# Swaps in a minibinder against ribonuclease P protein component 4

The starting design is a 68-residue helical minibinder that lays its first helix across strands and loops of its target, ribonuclease P protein component 4 from Methanosphaera stadtmanae. None of these binders has been made or assayed; structures and binding effects alike are computed.

Target: MSRRKRPNWINTIALERMQILFEQAEKEFSKHPERSDRYVKLTRNISTKYNIPLPNYWRGRFCKNCNKFLKPGSNLRVRLSNNTISRKCLECGDLKKVPYTKKN

Starting design: QEEEENIDAEYEKETAIALDMVYHVVKKRKKELIIEFIRYLIRLLKKGRDTENIRKLLRIAIRLLEEQ

Folding the sequences together gives this model.
Amino acid sequence: MSRRKRPNWINTIALERMQILFEQAEKEFSKHPERSDRYVKLTRNISTKYNIPLPNYWRGRFCKNCNKFLKPGSNLRVRLSNNTISRKCLECGDLKKVPYTKKN
Amino acid sequence: QEEEENIDAEYEKETAIALDMVYHVVKKRKKELIIEFIRYLIRLLKKGRDTENIRKLLRIAIRLLEEQ
């Protein structure tokens, strides 16, 4: 957040909208997951339209393959195996892995 | 596919949150993020939920912090 010297008011409003959309996506997911998916789409559109990177709290909270909102323990499964952490979207099967032992 | 049968729903939720957090912590490797994650894991351990996964995650986070 402190990266910009002087964000214009458009960027401030866009960031506020992204935060509101995230809070709504989290609140609505259990009863209305389709609304949470719409909030993902809206947030990504704001990010693209204003060329503003998604805030950190949005990271990993939607699937880049199927564009659905992800909630750990529900439609997102993360597992530790040998030296990797695997992250799977249960909506589309998208699987990503990262090593957690960077230095051997 | 049918691997989720052994875990209590409440344990799975908190553990799943911690597991997702460590994925991003490992991917980003930022000191502030690692420290926040360590504090969160200690909070989970203080609740008396003494799982191998939480302890393993804490070891990973501490090692990542030392590498920064």

Binder Leu19, Val22, Tyr23 and Val26 cover a largely nonpolar target surface that includes Val78, Leu80, Ile85 and Val98. Binder Asp20 forms a salt bridge with target Arg87, while the third helix leans on target Leu80 and Tyr100. Each mutant is made from and compared with the reference, the best design so far.

## His24Phe

What happens when binder His24 becomes phenylalanine?

Prediction: The mutant is predicted to bind more weakly. His24, in the first helix, only grazes target Arg59, Gly60 and Arg87. With phenylalanine the binder cannot be placed reliably, so there are no new contacts to explain the loss.

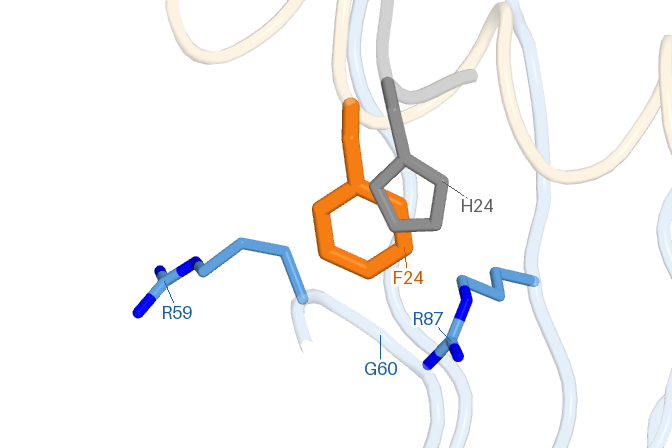
His24Phe, with the old side chain gray, the new one orange, and target Arg59, Gly60 and Arg87 blue. Throughout, dashed lines are the polar contacts of just the one model drawn; a bond that most other predictions lack is treated as absent in the text.

## Val26Met + Lys30Glu

How does the binder fare with methionine at 26 and glutamate at 30?

Prediction: It is a poorer predicted binder. Val26 rests against target Ile85, Val98 and Tyr100, while loop residue Lys30 has no lasting contact. Methionine may fit valine's space badly, but the mutant's position is uncertain and neither swap is isolated.

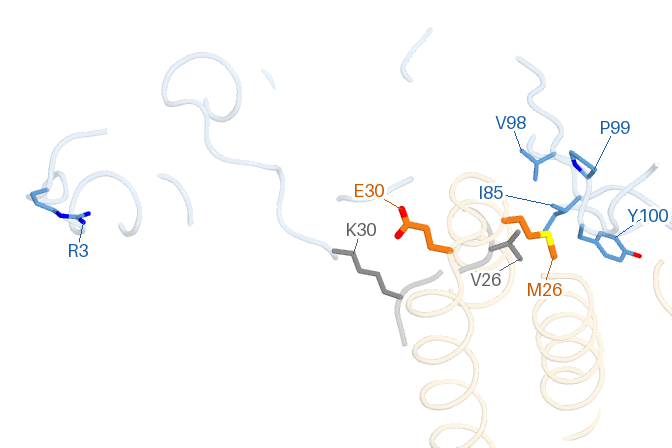
Val26Met + Lys30Glu, with target Ile85, Val98, Pro99 and Tyr100.

## Tyr23Trp + His24Trp

What if binder positions 23 and 24 both become tryptophan?

Prediction: The pair is predicted to be tolerated, without gain, and is not kept. Trp23 retains tyrosine's contacts with target Ile85, Arg87, Lys96 and Val98 and adds Lys97. Trp24 settles against target Gly60, while binder Ala16 leaves target Pro72. There appears to be room for larger rings, but no net reward.

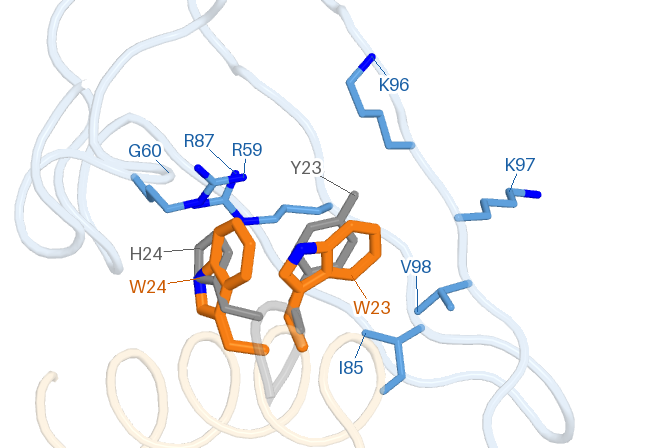
Tyr23Trp + His24Trp, with target Gly60, Ile85, Arg87 and Lys96 to Val98.

## Asp20Trp + His24Tyr

What do tryptophan at binder position 20 and tyrosine at 24 do?

Prediction: Together they are predicted to be damaging. Asp20 lies against target Pro72 and pairs with Arg87, a salt bridge tryptophan cannot make. Its bulk might also crowd the site, but no dependable arrangement emerges, and Tyr24 could share the blame.

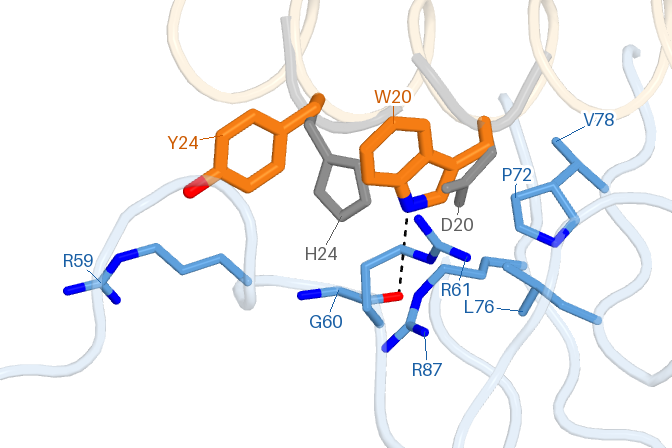
Asp20Trp + His24Tyr, with target Arg59, Gly60, Pro72 and Arg87.

## Leu19Ala + Thr51Ile

What follows from alanine at binder position 19 and isoleucine at 51?

Prediction: This mutant is predicted to bind worse. Leu19 covers target Val78 and Leu80, whereas Thr51, in the third helix, has no regular target partner. Lost nonpolar contact is a plausible cause, though the swaps come together and the modelled complex is unreliable.

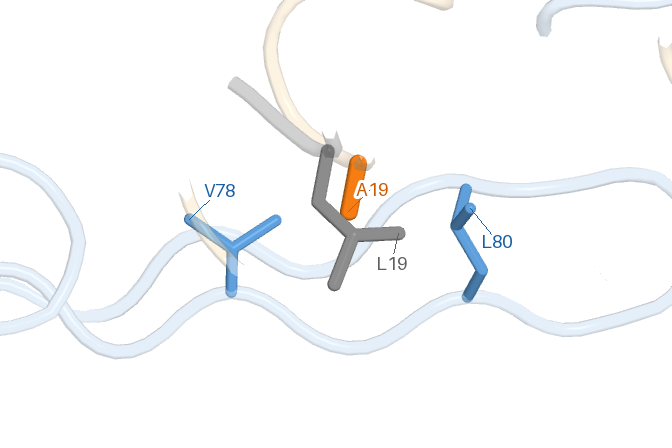
Leu19Ala, with target Val78 and Leu80.

## Ile17Tyr

What does tyrosine do in place of binder Ile17?

Prediction: The mutant is predicted to bind more tightly and becomes the reference. Isoleucine at this first-helix position hardly reaches target Pro72. Tyrosine lies against target Arg61 and Pro72 and hydrogen-bonds to target Glu26. Its flat ring probably helps by offering a broad face to the proline and arginine.

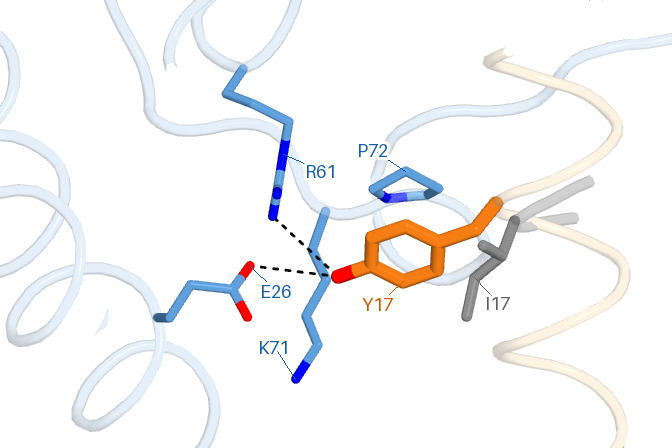
Ile17Tyr, with target Glu26, Arg61, Lys71 and Pro72.

## His24Phe, with Tyr17 present

How does His24Phe behave in this reference?

Prediction: It is again predicted to be damaging. Phenylalanine presses on target Arg59, Gly60 and Arg87, which histidine only brushes. However, binder Tyr17 loses its hydrogen bond, and binder Leu19 and Lys27 part from target Leu80 and Val98, respectively. Closer local contact may come at the expense of the wider fit.

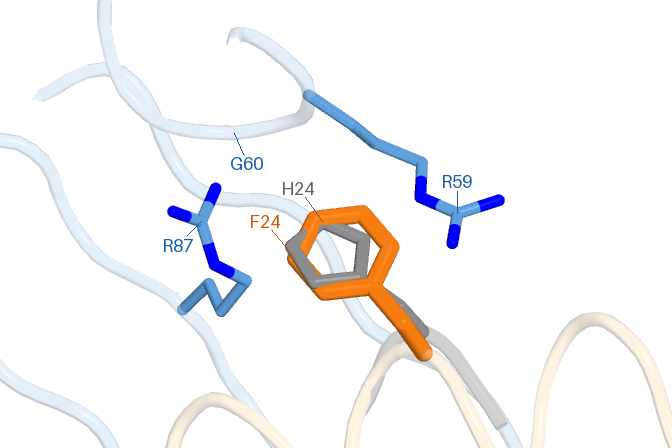
His24Phe, with target Arg59, Gly60 and Arg87.

## Lys28Glu

What comes of reversing the charge at binder Lys28 with glutamate?

Prediction: The mutant is predicted to bind about equally well, so the reference stands. The first-helix lysine sits near target Arg59, a like charge, and glutamate makes a salt bridge there. Other contacts fall away, including binder Ala16 with target Pro72 and binder Tyr23 with target Lys96, perhaps cancelling any benefit.

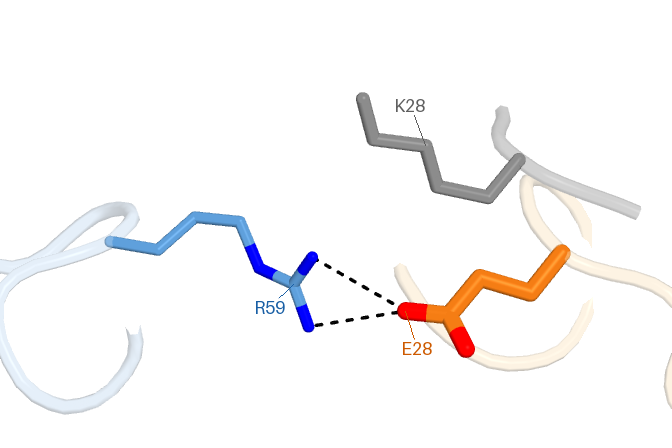
Lys28Glu, with target Arg59.

## Leu19Ile

Does it matter if binder Leu19 becomes isoleucine?

Prediction: The swap is predicted to be tolerated, with no advantage, and leucine stays. Both side chains contact target Val78 and Leu80, suggesting that this patch accepts either branching pattern at the same nonpolar size.

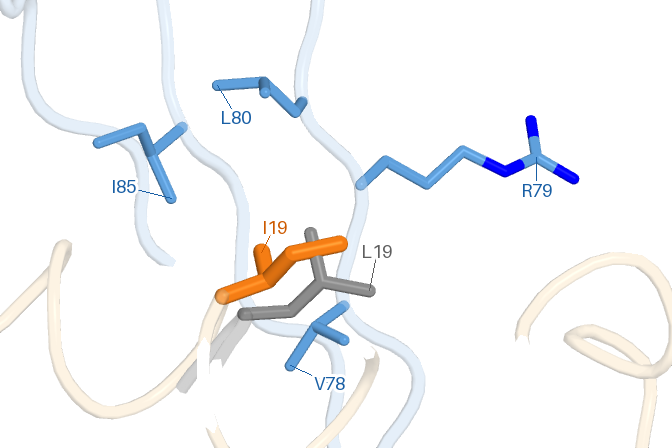
Leu19Ile, with target Val78, Arg79, Leu80 and Ile85.

## Leu19Ala

What does alanine at binder position 19 do by itself?

Prediction: It gives a poorer predicted binder. Alanine still touches target Val78 but no longer reaches Leu80, and new backbone hydrogen bonds from the binder's N-terminus do not make up the difference. Taken with the isoleucine result, this suggests the position needs enough bulk to span the patch.

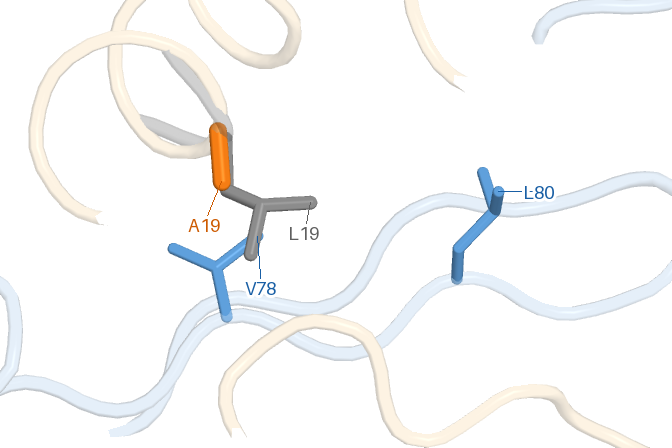
Leu19Ala, with target Val78 and Leu80.

## Tyr17Ile + Lys46Glu

What if binder Tyr17 returns to isoleucine while Lys46 becomes glutamate?

Prediction: The mutant is predicted to bind far more weakly. Ile17 gives up the contacts with target Glu26 and Arg61 and only skims Pro72. Position 46, in the second helix, has no persistent target contact either way. Losing the ring is the likelier cause, although the charge reversal may contribute.

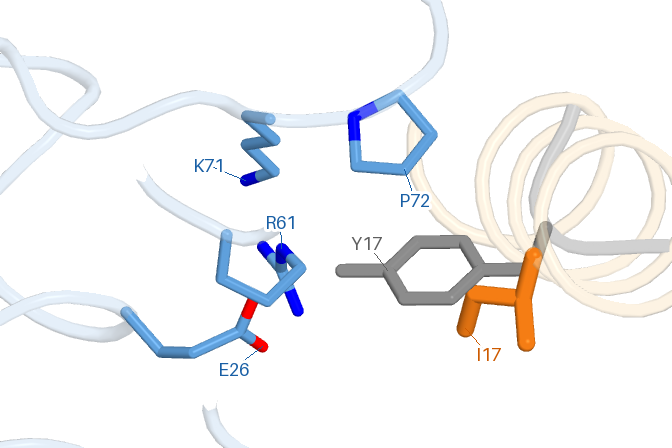
Tyr17Ile, with target Glu26, Arg61, Lys71 and Pro72.

## Asp20Val

How does valine serve in place of binder Asp20?

Prediction: Binding is predicted to be essentially unchanged, and the swap is not adopted. Valine gives up the salt bridge to target Arg87 but stays against Pro72 and adds Gly60. Binder His24 gains a hydrogen bond to target Arg59, while some packing elsewhere is lost. A negative charge at 20 thus seems dispensable.

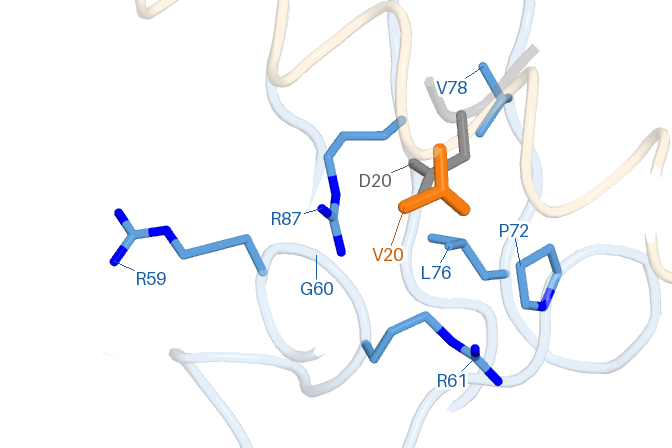
Asp20Val, with target Gly60, Pro72 and Arg87.

## Asp20Asn + Val22Leu

What happens with asparagine at binder position 20 and leucine at 22?

Prediction: The pair is predicted to be advantageous, and both swaps enter the reference. In place of the salt bridge, Asn20 hydrogen-bonds to target Arg87 and the Gly60 backbone, while touching Pro72 and Leu76. Leu22, like valine, meets target Ile85. Binder Glu5, Ile7 and Asp8 also gain backbone hydrogen bonds to the target. An amide can both donate and accept hydrogen bonds, which may suit this site, but neither swap can be credited alone.

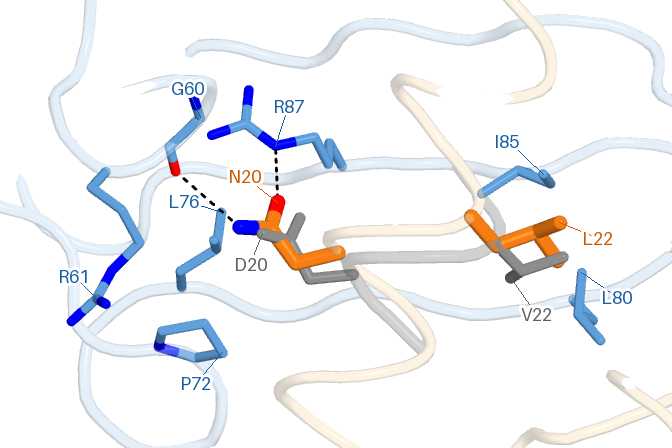
Asp20Asn + Val22Leu, with target Gly60, Pro72, Leu76, Ile85 and Arg87.

## Tyr11Met

What is the effect of methionine at binder loop residue Tyr11?

Prediction: The mutant is a better predicted binder and becomes the reference. Tyrosine hydrogen-bonds to the backbone of target Val78, which methionine scarcely touches, so local contacts do not explain the gain. Binder Leu19 now also meets target Arg79 and Ile85; possibly the flexible side chain lets the helix settle differently.

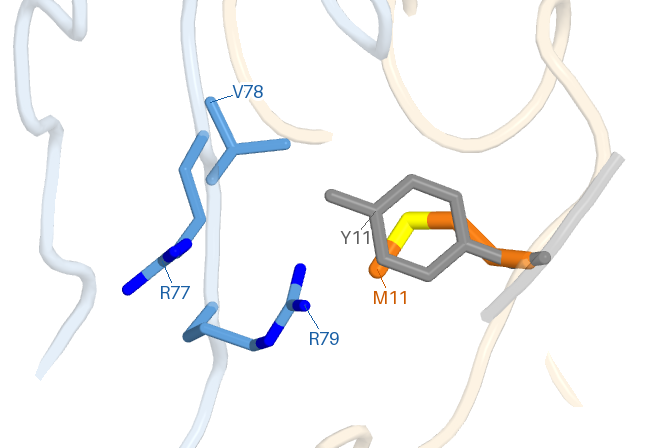
Tyr11Met, with target Arg77, Val78 and Arg79.

## Ile7Met

What is the effect of methionine at binder loop residue Ile7?

Prediction: The mutant is predicted to bind worse, so isoleucine stays. Ile7 rests on target Leu80, and their backbones share a hydrogen bond. Met7 holds no stable contact, and binder Tyr17 separates from target Arg61 and Pro72. Beta-branched isoleucine favors an extended backbone, which may help this segment pair with the target's strand.

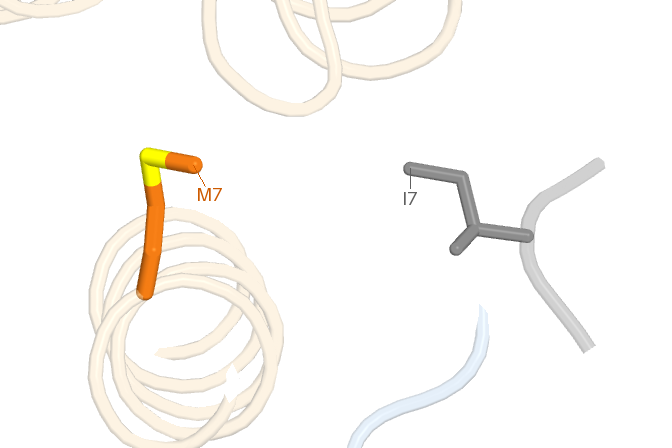
Ile7Met, with the old binder overlaid on the new pose and no target residue near enough to draw.

## The final design

The best design carries Tyr11Met + Ile17Tyr + Asp20Asn + Val22Leu and is predicted to bind far better than the start, with a confidently modelled interface.

Final sequence: QEEEENIDAEMEKETAYALNMLYHVVKKRKKELIIEFIRYLIRLLKKGRDTENIRKLLRIAIRLLEEQ

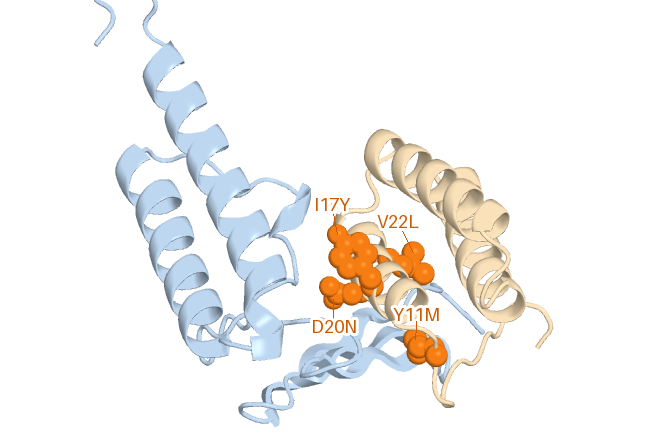
The final complex, with the target pale blue, the binder pale orange, and side chains that differ from the start as orange spheres.

## What does this target want from a binder?

The predictions favor a helix that covers the target's nonpolar strand surface. On the binder, that means leucine or isoleucine at 19, an aliphatic residue at 22, a large aromatic at 23 and valine at 26, supported by Ile60 from the third helix.

Toward the target's loops, they favor tyrosine at binder position 17, probably for its ring, since its hydrogen bond is absent from the final complex. Asn20 is favored together with Leu22, and a salt bridge at 20 or 28 shows no clear benefit. In the binder's N-terminal loop, the preferences are isoleucine at 7 and methionine at 11.

The predictions argue against alanine at 19, isoleucine at 17, phenylalanine at 24 and methionine at 7. Val26Met + Lys30Glu and Asp20Trp + His24Tyr are also disfavored, though each is judged only as a pair.